# Designing a minibinder against a YhcG N-terminal domain

The target is a YhcG N-terminal domain-containing protein from Pseudomonadota.

Target sequence: MTTPLIPQSDFNEITQLIHAARQRAVQAVNTGLIELYWQVGQFISRKIEQAEWGNGVVAQLAEHLARTQPGLRGFTRPNLFRMRQFYEGRIQL

Starting binder sequence: MNFSGLSDDEKEDVIDKLALKIAYRIRERGEPDSDEARALEIISAYHQSGADEKTYEALEELLEKVQ

In silico complex, binder last:
């Protein structure tokens, strides 16, 4: 039985821990982002279908979010409509 | 697709479109493939920190693979 001068098995173990943690973080981000798009799309779809929101309200929402949520990206007017289309199953890519 | 010559708003829209395209495909198939997962990872980092030249290069390569 021999042990290397460099503890390679320890390095491999730490490397595997790092990879597993990074993979879990990626999966959590992917799941959360898709769920967020679905929920926002659902909210918008329901408001428009129930005639509670008229023309221009989605644009007003985009401007409200840009003003009140500094650093928030991905909630422009075009993308909010894509989230609606995603929920409604009508997304055109 | 080439990010050169696009305004900041146009670049953001290309990236946002890609994220929604991937979301739709995952809804149809249940889970992302490796290219889709990598693209969403890069997009998430973009949302948090903005983009640099490496971000755009990586996304250009992935846009051809995520069809």
């Amino acid at each position: 039985m021999t042990t290397p001068l460099i503890p390679q098995s320890d390095f491999n173990e730490i490397t595997q821990l790092i990879h597993a943690a990074r993979q879990r973080a990626v999966q959590a981000v992917n799941t959360g982002l898709i769920e967020l798009y679905w929920q926002v799309g659902q909210f918008i779809s329901r408001k428009i279908e129930q005639a509670e929101w008229g023309n221009g309200v989605v644009a007003q929402l985009a401007e409200h979010l840009a003003r009140t949520q500094p650093g928030l990206r991905g909630f422009t007017r075009p993308n909010l409509f894509r989230m609606r289309q995603f929920y409604e199953g009508r997304i055109q890519l | 697709m080439n990010f050169s010559g696009l305004s900041d708003d146009e670049k953001e829209d290309v990236i946002d479109k890609l994220a929604l395209k991937i979301a739709y495909r995952i809804r149809e198939r249940g889970e992302p493939d490796s290219d889709e997962a990598r693209a969403l990872e890069i997009i998430s980092a973009y949302h948090q920190s903005g983009a640099d030249e490496k971000t755009y290069e990586a996304l250009e390569e992935l846009l051809e693979k995520v069809q």

All structures and binding outcomes here are computed, and none has been measured.

## 1. What does Gly50→Pro do in a binder loop?

Prediction: Binding is expected to stay about the same. Either residue only grazes target Arg73, although binder Tyr46 and Ser49 gain backbone hydrogen bonds to it. The starting design remains the current lead.

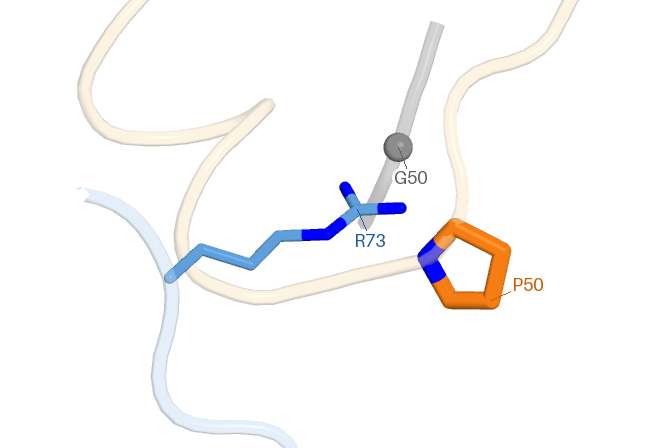
Gly50→Pro beside target Arg73, with the old side chain gray, the new one orange and target residues blue. Only one of the repeated predictions is pictured each time, with dashes for its possible hydrogen bonds; a bond that most other predictions lack is treated as absent in the text.

## 2. How does Arg27→Tyr fare in the binder's first helix?

Prediction: This design is predicted to bind more weakly and is set aside. Tyrosine keeps arginine's contacts with target Trp38 and Phe86, while binder Ala23 trades target Phe86 for Tyr37. A long, positive side chain may suit these aromatic rings better than another ring does.

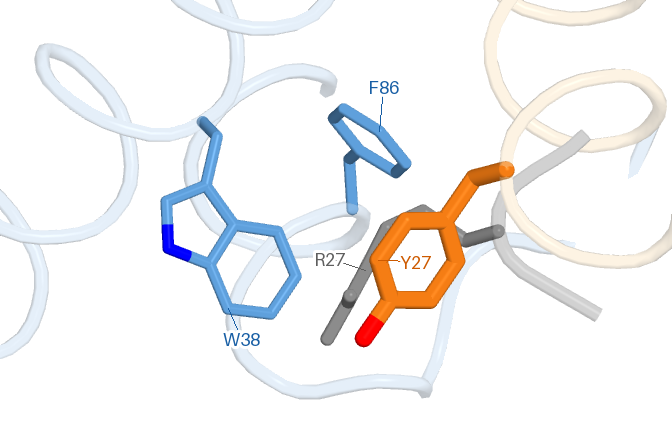
Arg27→Tyr with target Trp38 and Phe86.

## 3. What follows from Lys17→Glu in the same helix?

Prediction: No clear change in binding is expected, so the current lead stays. Glutamate still lies against target Arg82, without lysine's like-charge repulsion. Binder Tyr46 loses contact with target Arg73, which might offset that relief.

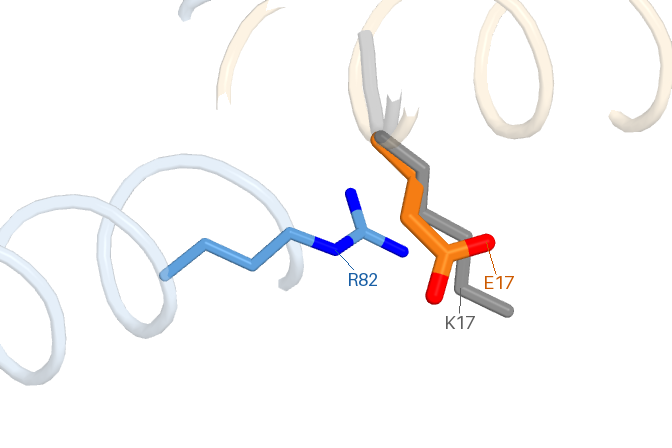
Lys17→Glu beside target Arg82.

## 4. What about Arg27→Leu?

Prediction: A weaker binder is expected, and the replacement is dropped. Leucine touches target Phe86 but no longer reaches Trp38, and binder Leu20 loses target Ile91. Arginine's length and charge both plausibly matter.

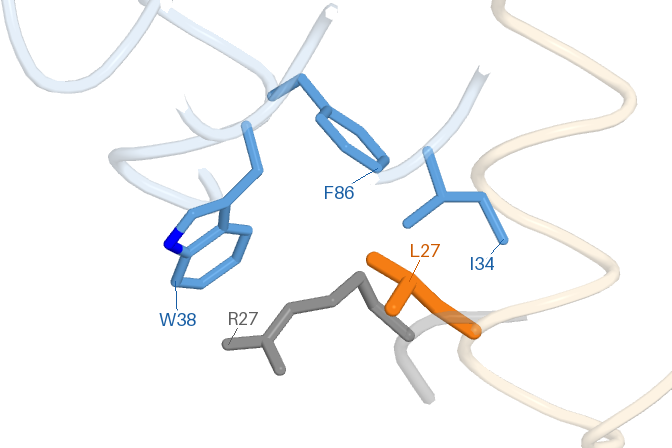
Arg27→Leu with target Ile34, Trp38 and Phe86.

## 5. What happens with Ala23→Leu in the first helix?

Prediction: The design is predicted to bind worse and is not kept. Leucine adds target Leu33 and Tyr37 to alanine's partners, Ile34 and Phe86. However, binder Ala19, Leu20 and Arg27 lose target Tyr37, Ile91 and Trp38, respectively, suggesting that the extra bulk displaces the helix.

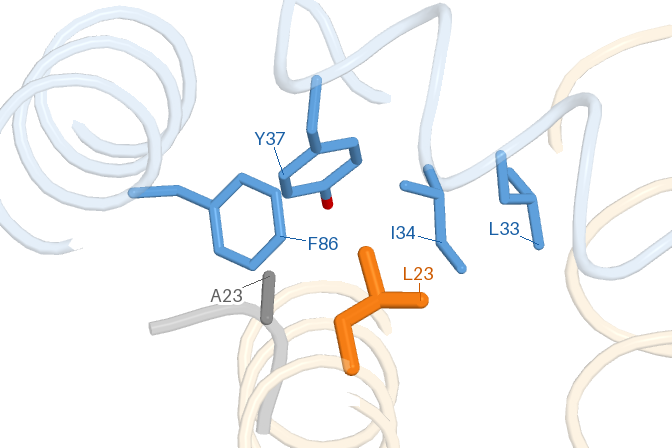
Ala23→Leu among target Leu33, Ile34, Tyr37 and Phe86.

## 6. How does Lys17→Asp/His47→Trp fare, spanning both helices?

Prediction: Binding is predicted to be far weaker, and both replacements are dropped. Previously, Lys17 lay against target Arg82, while His47 met Arg73 through packing and a backbone hydrogen bond. The new complex cannot be placed reliably, and neither replacement can be singled out.

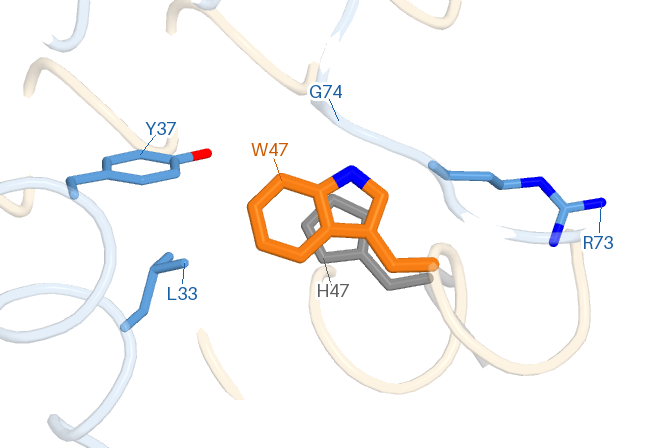
His47→Trp with target Leu33, Tyr37, Arg73 and Gly74.

## 7. What does Asp13→Asn/Ile26→Lys do to the first helix?

Prediction: This design is expected to bind about as well as the current lead, which stays. The salt bridge from position 13 to target Arg82 becomes a hydrogen bond. Lysine preserves isoleucine's contact with target Ile34, presumably through its hydrocarbon stem.

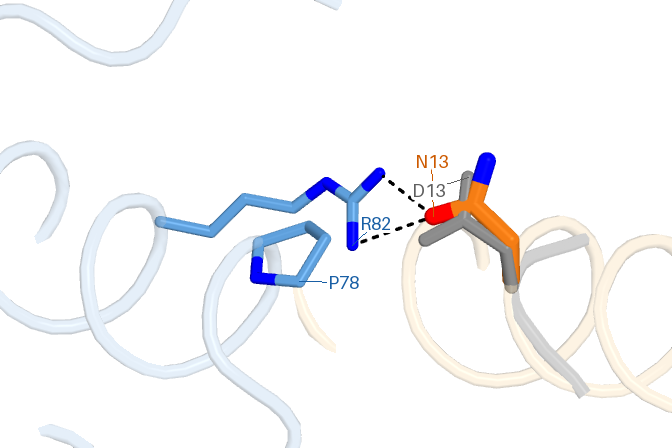
Asp13→Asn with target Pro78 and Arg82.

## 8. What comes of Lys21→Ile/Arg27→Asp?

Prediction: A much weaker binder is expected, so neither is kept. Lys21 had rested on target Leu93, and Arg27 on Trp38 and Phe86, but the new binding geometry is uncertain. Short, negative aspartate seems poorly suited to those rings, though its effect is not isolated.

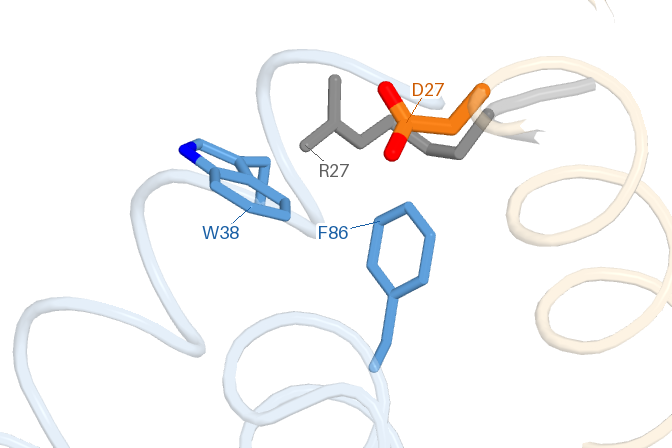
Arg27→Asp, overlaid on the earlier design's pose, with target Trp38 and Phe86.

## 9. How does Arg25→Lys/Pro32→Ala fare in the first helix and following loop?

Prediction: The pair is predicted to bind more tightly and becomes the current lead. Neither new residue touches the target consistently, and of the old ones only proline brushed it, at Asn30. Binder Tyr24 gains target Leu93, so the benefit may be indirect, and neither replacement can take sole credit.

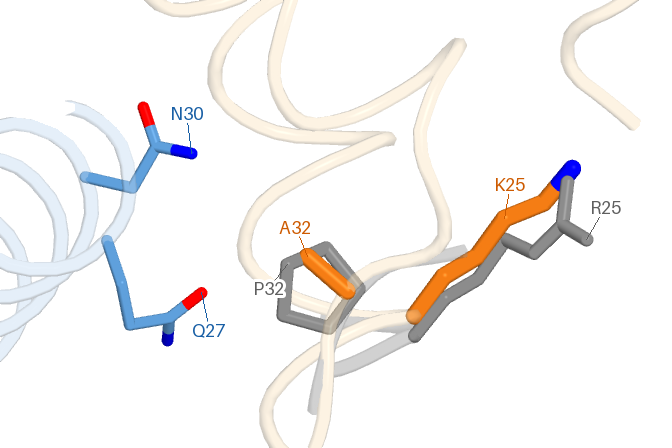
Pro32→Ala and Arg25→Lys with target Gln27 and Asn30.

## 10. What does Tyr24→Met/Ala32→Phe change?

Prediction: This design is predicted to bind worse and is discarded. Methionine retains target Ile91 but gives up tyrosine's contacts with Phe86 and Leu93. Phenylalanine reaches target Gln27, Asn30 and Ile34, where alanine had no stable contact. Losing the broad tyrosine ring may outweigh that gain, but the effects cannot be separated.

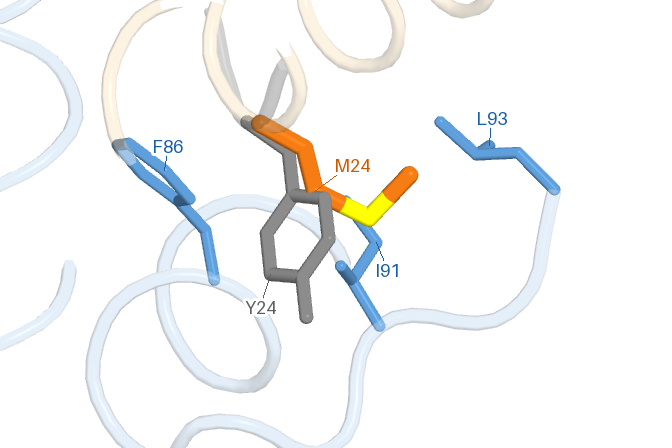
Tyr24→Met with target Phe86, Ile91 and Leu93.

## 11. What does Lys17→Glu do in the current lead?

Prediction: Here it is expected to give a stronger binder, and it is carried forward. Glutamate again removes a like charge beside target Arg82. Binder Tyr24 gains target Gly89 and binder Lys25 gains Leu93, while binder Leu20 loses Ile91. Since this replacement was neutral in design 3, its value apparently depends on the surrounding sequence.

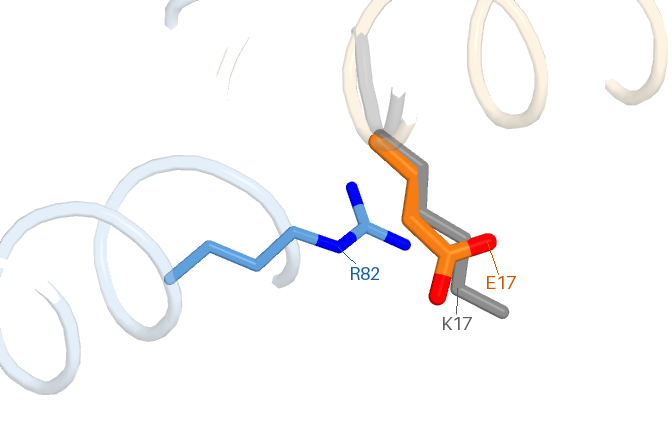
Lys17→Glu next to target Arg82.

## 12. How does Glu41→Arg fare in the second helix?

Prediction: Tighter binding is predicted, making this design the current lead. Glutamate only skims target Val26 and Asn30, whereas arginine lies against Val26 and hydrogen-bonds to its backbone. Its greater reach and ability to donate hydrogen bonds probably explain the gain.

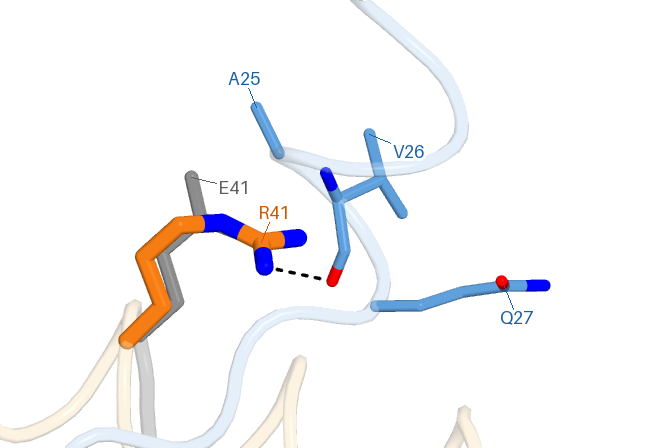
Glu41→Arg with target Ala25, Val26 and Gln27.

## 13. What follows from Arg27→Tyr/Tyr46→Phe?

Prediction: The design is predicted to bind much more weakly and is dropped. Tyr27 keeps target Trp38 and Phe86, adding contact with Ile34 and a hydrogen bond to Trp38. Position 46 remains marginal beside target Arg73, but binder Gln48 loses its backbone hydrogen bond there. Design 2 casts suspicion on Tyr27, although Phe46 may contribute.

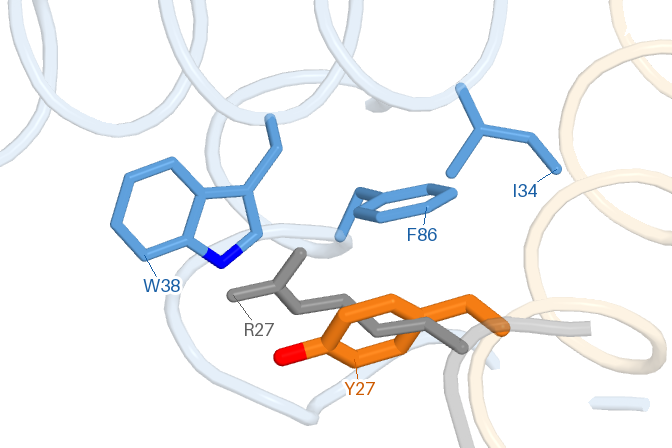
Arg27→Tyr with target Ile34, Trp38 and Phe86.

## 14. What does Leu20→Met do midway along the first helix?

Prediction: It is expected to make a far weaker binder, so leucine stays. Both residues contact target Tyr37, Arg82, Met83 and Phe86. With methionine, binder Lys21 loses target Leu93, and binder Tyr24 loses Gly89 and Ile91. Leucine's branched shape may seat the helix better.

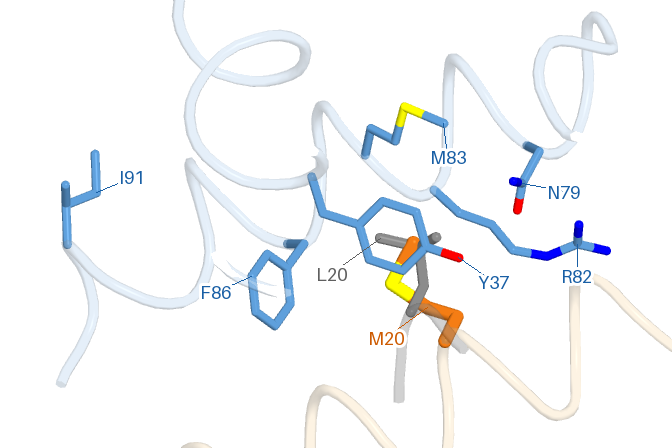
Leu20→Met among target Tyr37, Asn79, Arg82, Met83, Phe86 and Ile91.

## 15. What about Ile26→Leu?

Prediction: Much weaker binding is predicted, and isoleucine is retained. Both isomers touch target Ile34, but binder Ala23 loses that residue and binder Gln48 loses its backbone hydrogen bond to target Arg73. With lysine tolerated in design 7, the contacts do not readily explain so large a penalty.

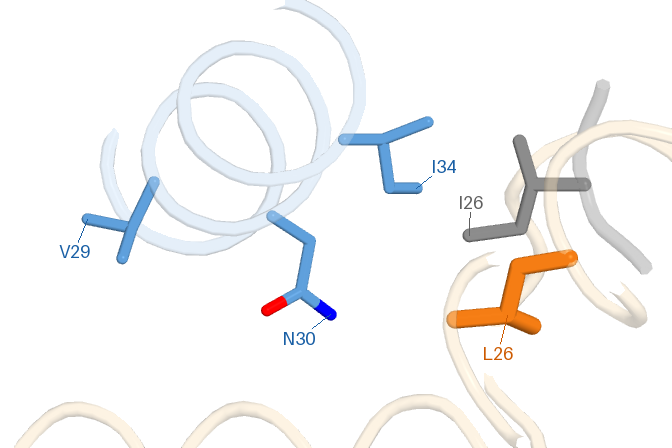
Ile26→Leu with target Val29, Asn30 and Ile34.

## 16. How does Ile26→Val/Gly50→Pro fare?

Prediction: The pair is predicted to bind worse and is not adopted. Valine still meets target Ile34, and proline still only grazes Arg73. Backbone hydrogen bonds to Arg73 shift from binder His47 and Gln48 to Tyr46 and Ser49. Proline was neutral in design 1, which points toward valine, but the surrounding sequence now differs.

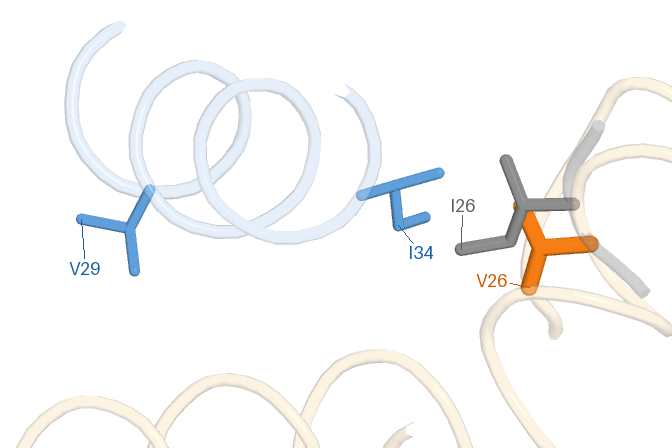
Ile26→Val with target Val29 and Ile34.

## 17. What comes of Arg27→Lys/Gln48→Met?

Prediction: A far weaker binder is expected, so the current lead stands. Lysine keeps the positive charge and the contacts with target Trp38 and Phe86. Methionine merely brushes target Gly71, and binder positions 47 and 48 both lose their backbone hydrogen bonds to Arg73. Either that loss or the absence of arginine's flat guanidinium group could be responsible.

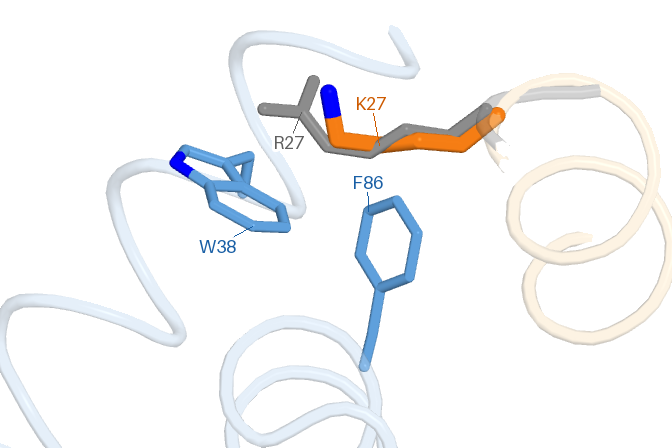
Arg27→Lys with target Trp38 and Phe86.

## 18. What does Gly50→Asp do in the loop after the second helix?

Prediction: This design is predicted to bind more weakly and is set aside. Aspartate forms a salt bridge with target Arg73, which glycine scarcely reaches. Backbone hydrogen bonding to Arg73 moves from binder His47 and Gln48 to Tyr46, and the new charge pair apparently fails to compensate.

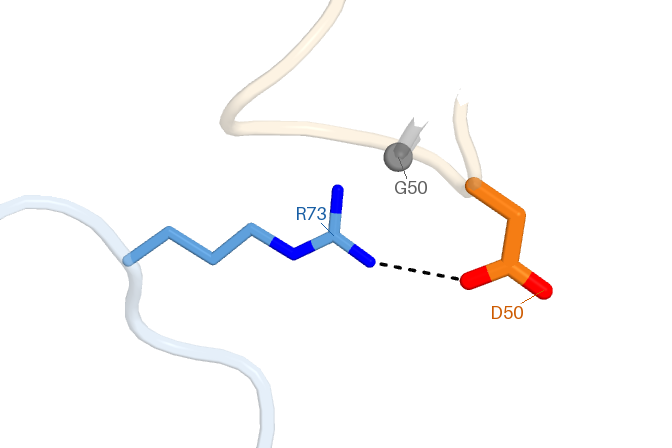
Gly50→Asp beside target Arg73.

## The resulting binder

The best overall is design 12, carrying Lys17→Glu/Arg25→Lys/Pro32→Ala/Glu41→Arg. It is predicted to bind far better than the starting design, with a confidently modelled interface.

Final binder sequence: MNFSGLSDDEKEDVIDELALKIAYKIRERGEADSDEARALRIISAYHQSGADEKTYEALEELLEKVQ

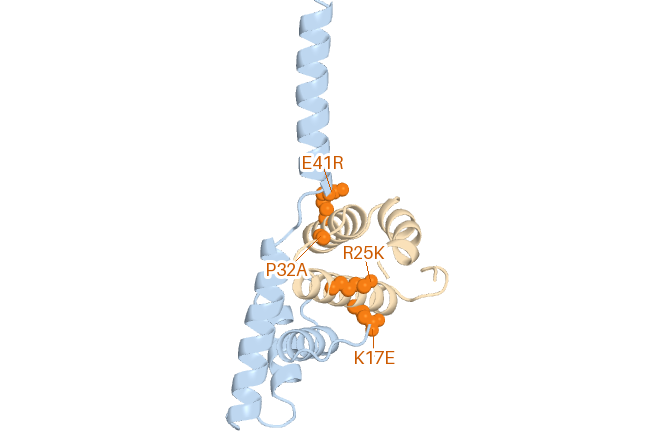
The final complex, with the target pale blue, the binder pale orange and side chains that differ from the start as orange spheres.

## What this target wants from a binder

The predictions favor a closely fitted first helix against target Ile34, Tyr37, Trp38 and Phe86. On the binder, this means branched leucine at 20, small alanine at 23, isoleucine at 26 and arginine at 27. Binder Tyr24 extends this surface toward target Ile91 and Leu93, and Lys25 and Ala32 are supported as a pair.

Near target Arg82, the models favor glutamate at binder position 17 in the later sequence, with aspartate or possibly asparagine at 13. On the second helix, they favor Arg41 reaching the backbone of target Val26, and His47 and Gln48 holding Arg73 through backbone hydrogen bonds.

The predictions argue against extra bulk at binder position 23, methionine at 20, leucine at 26, aspartate at 50 and replacing Arg27. An added contact is a poor guide when it disturbs those already in place.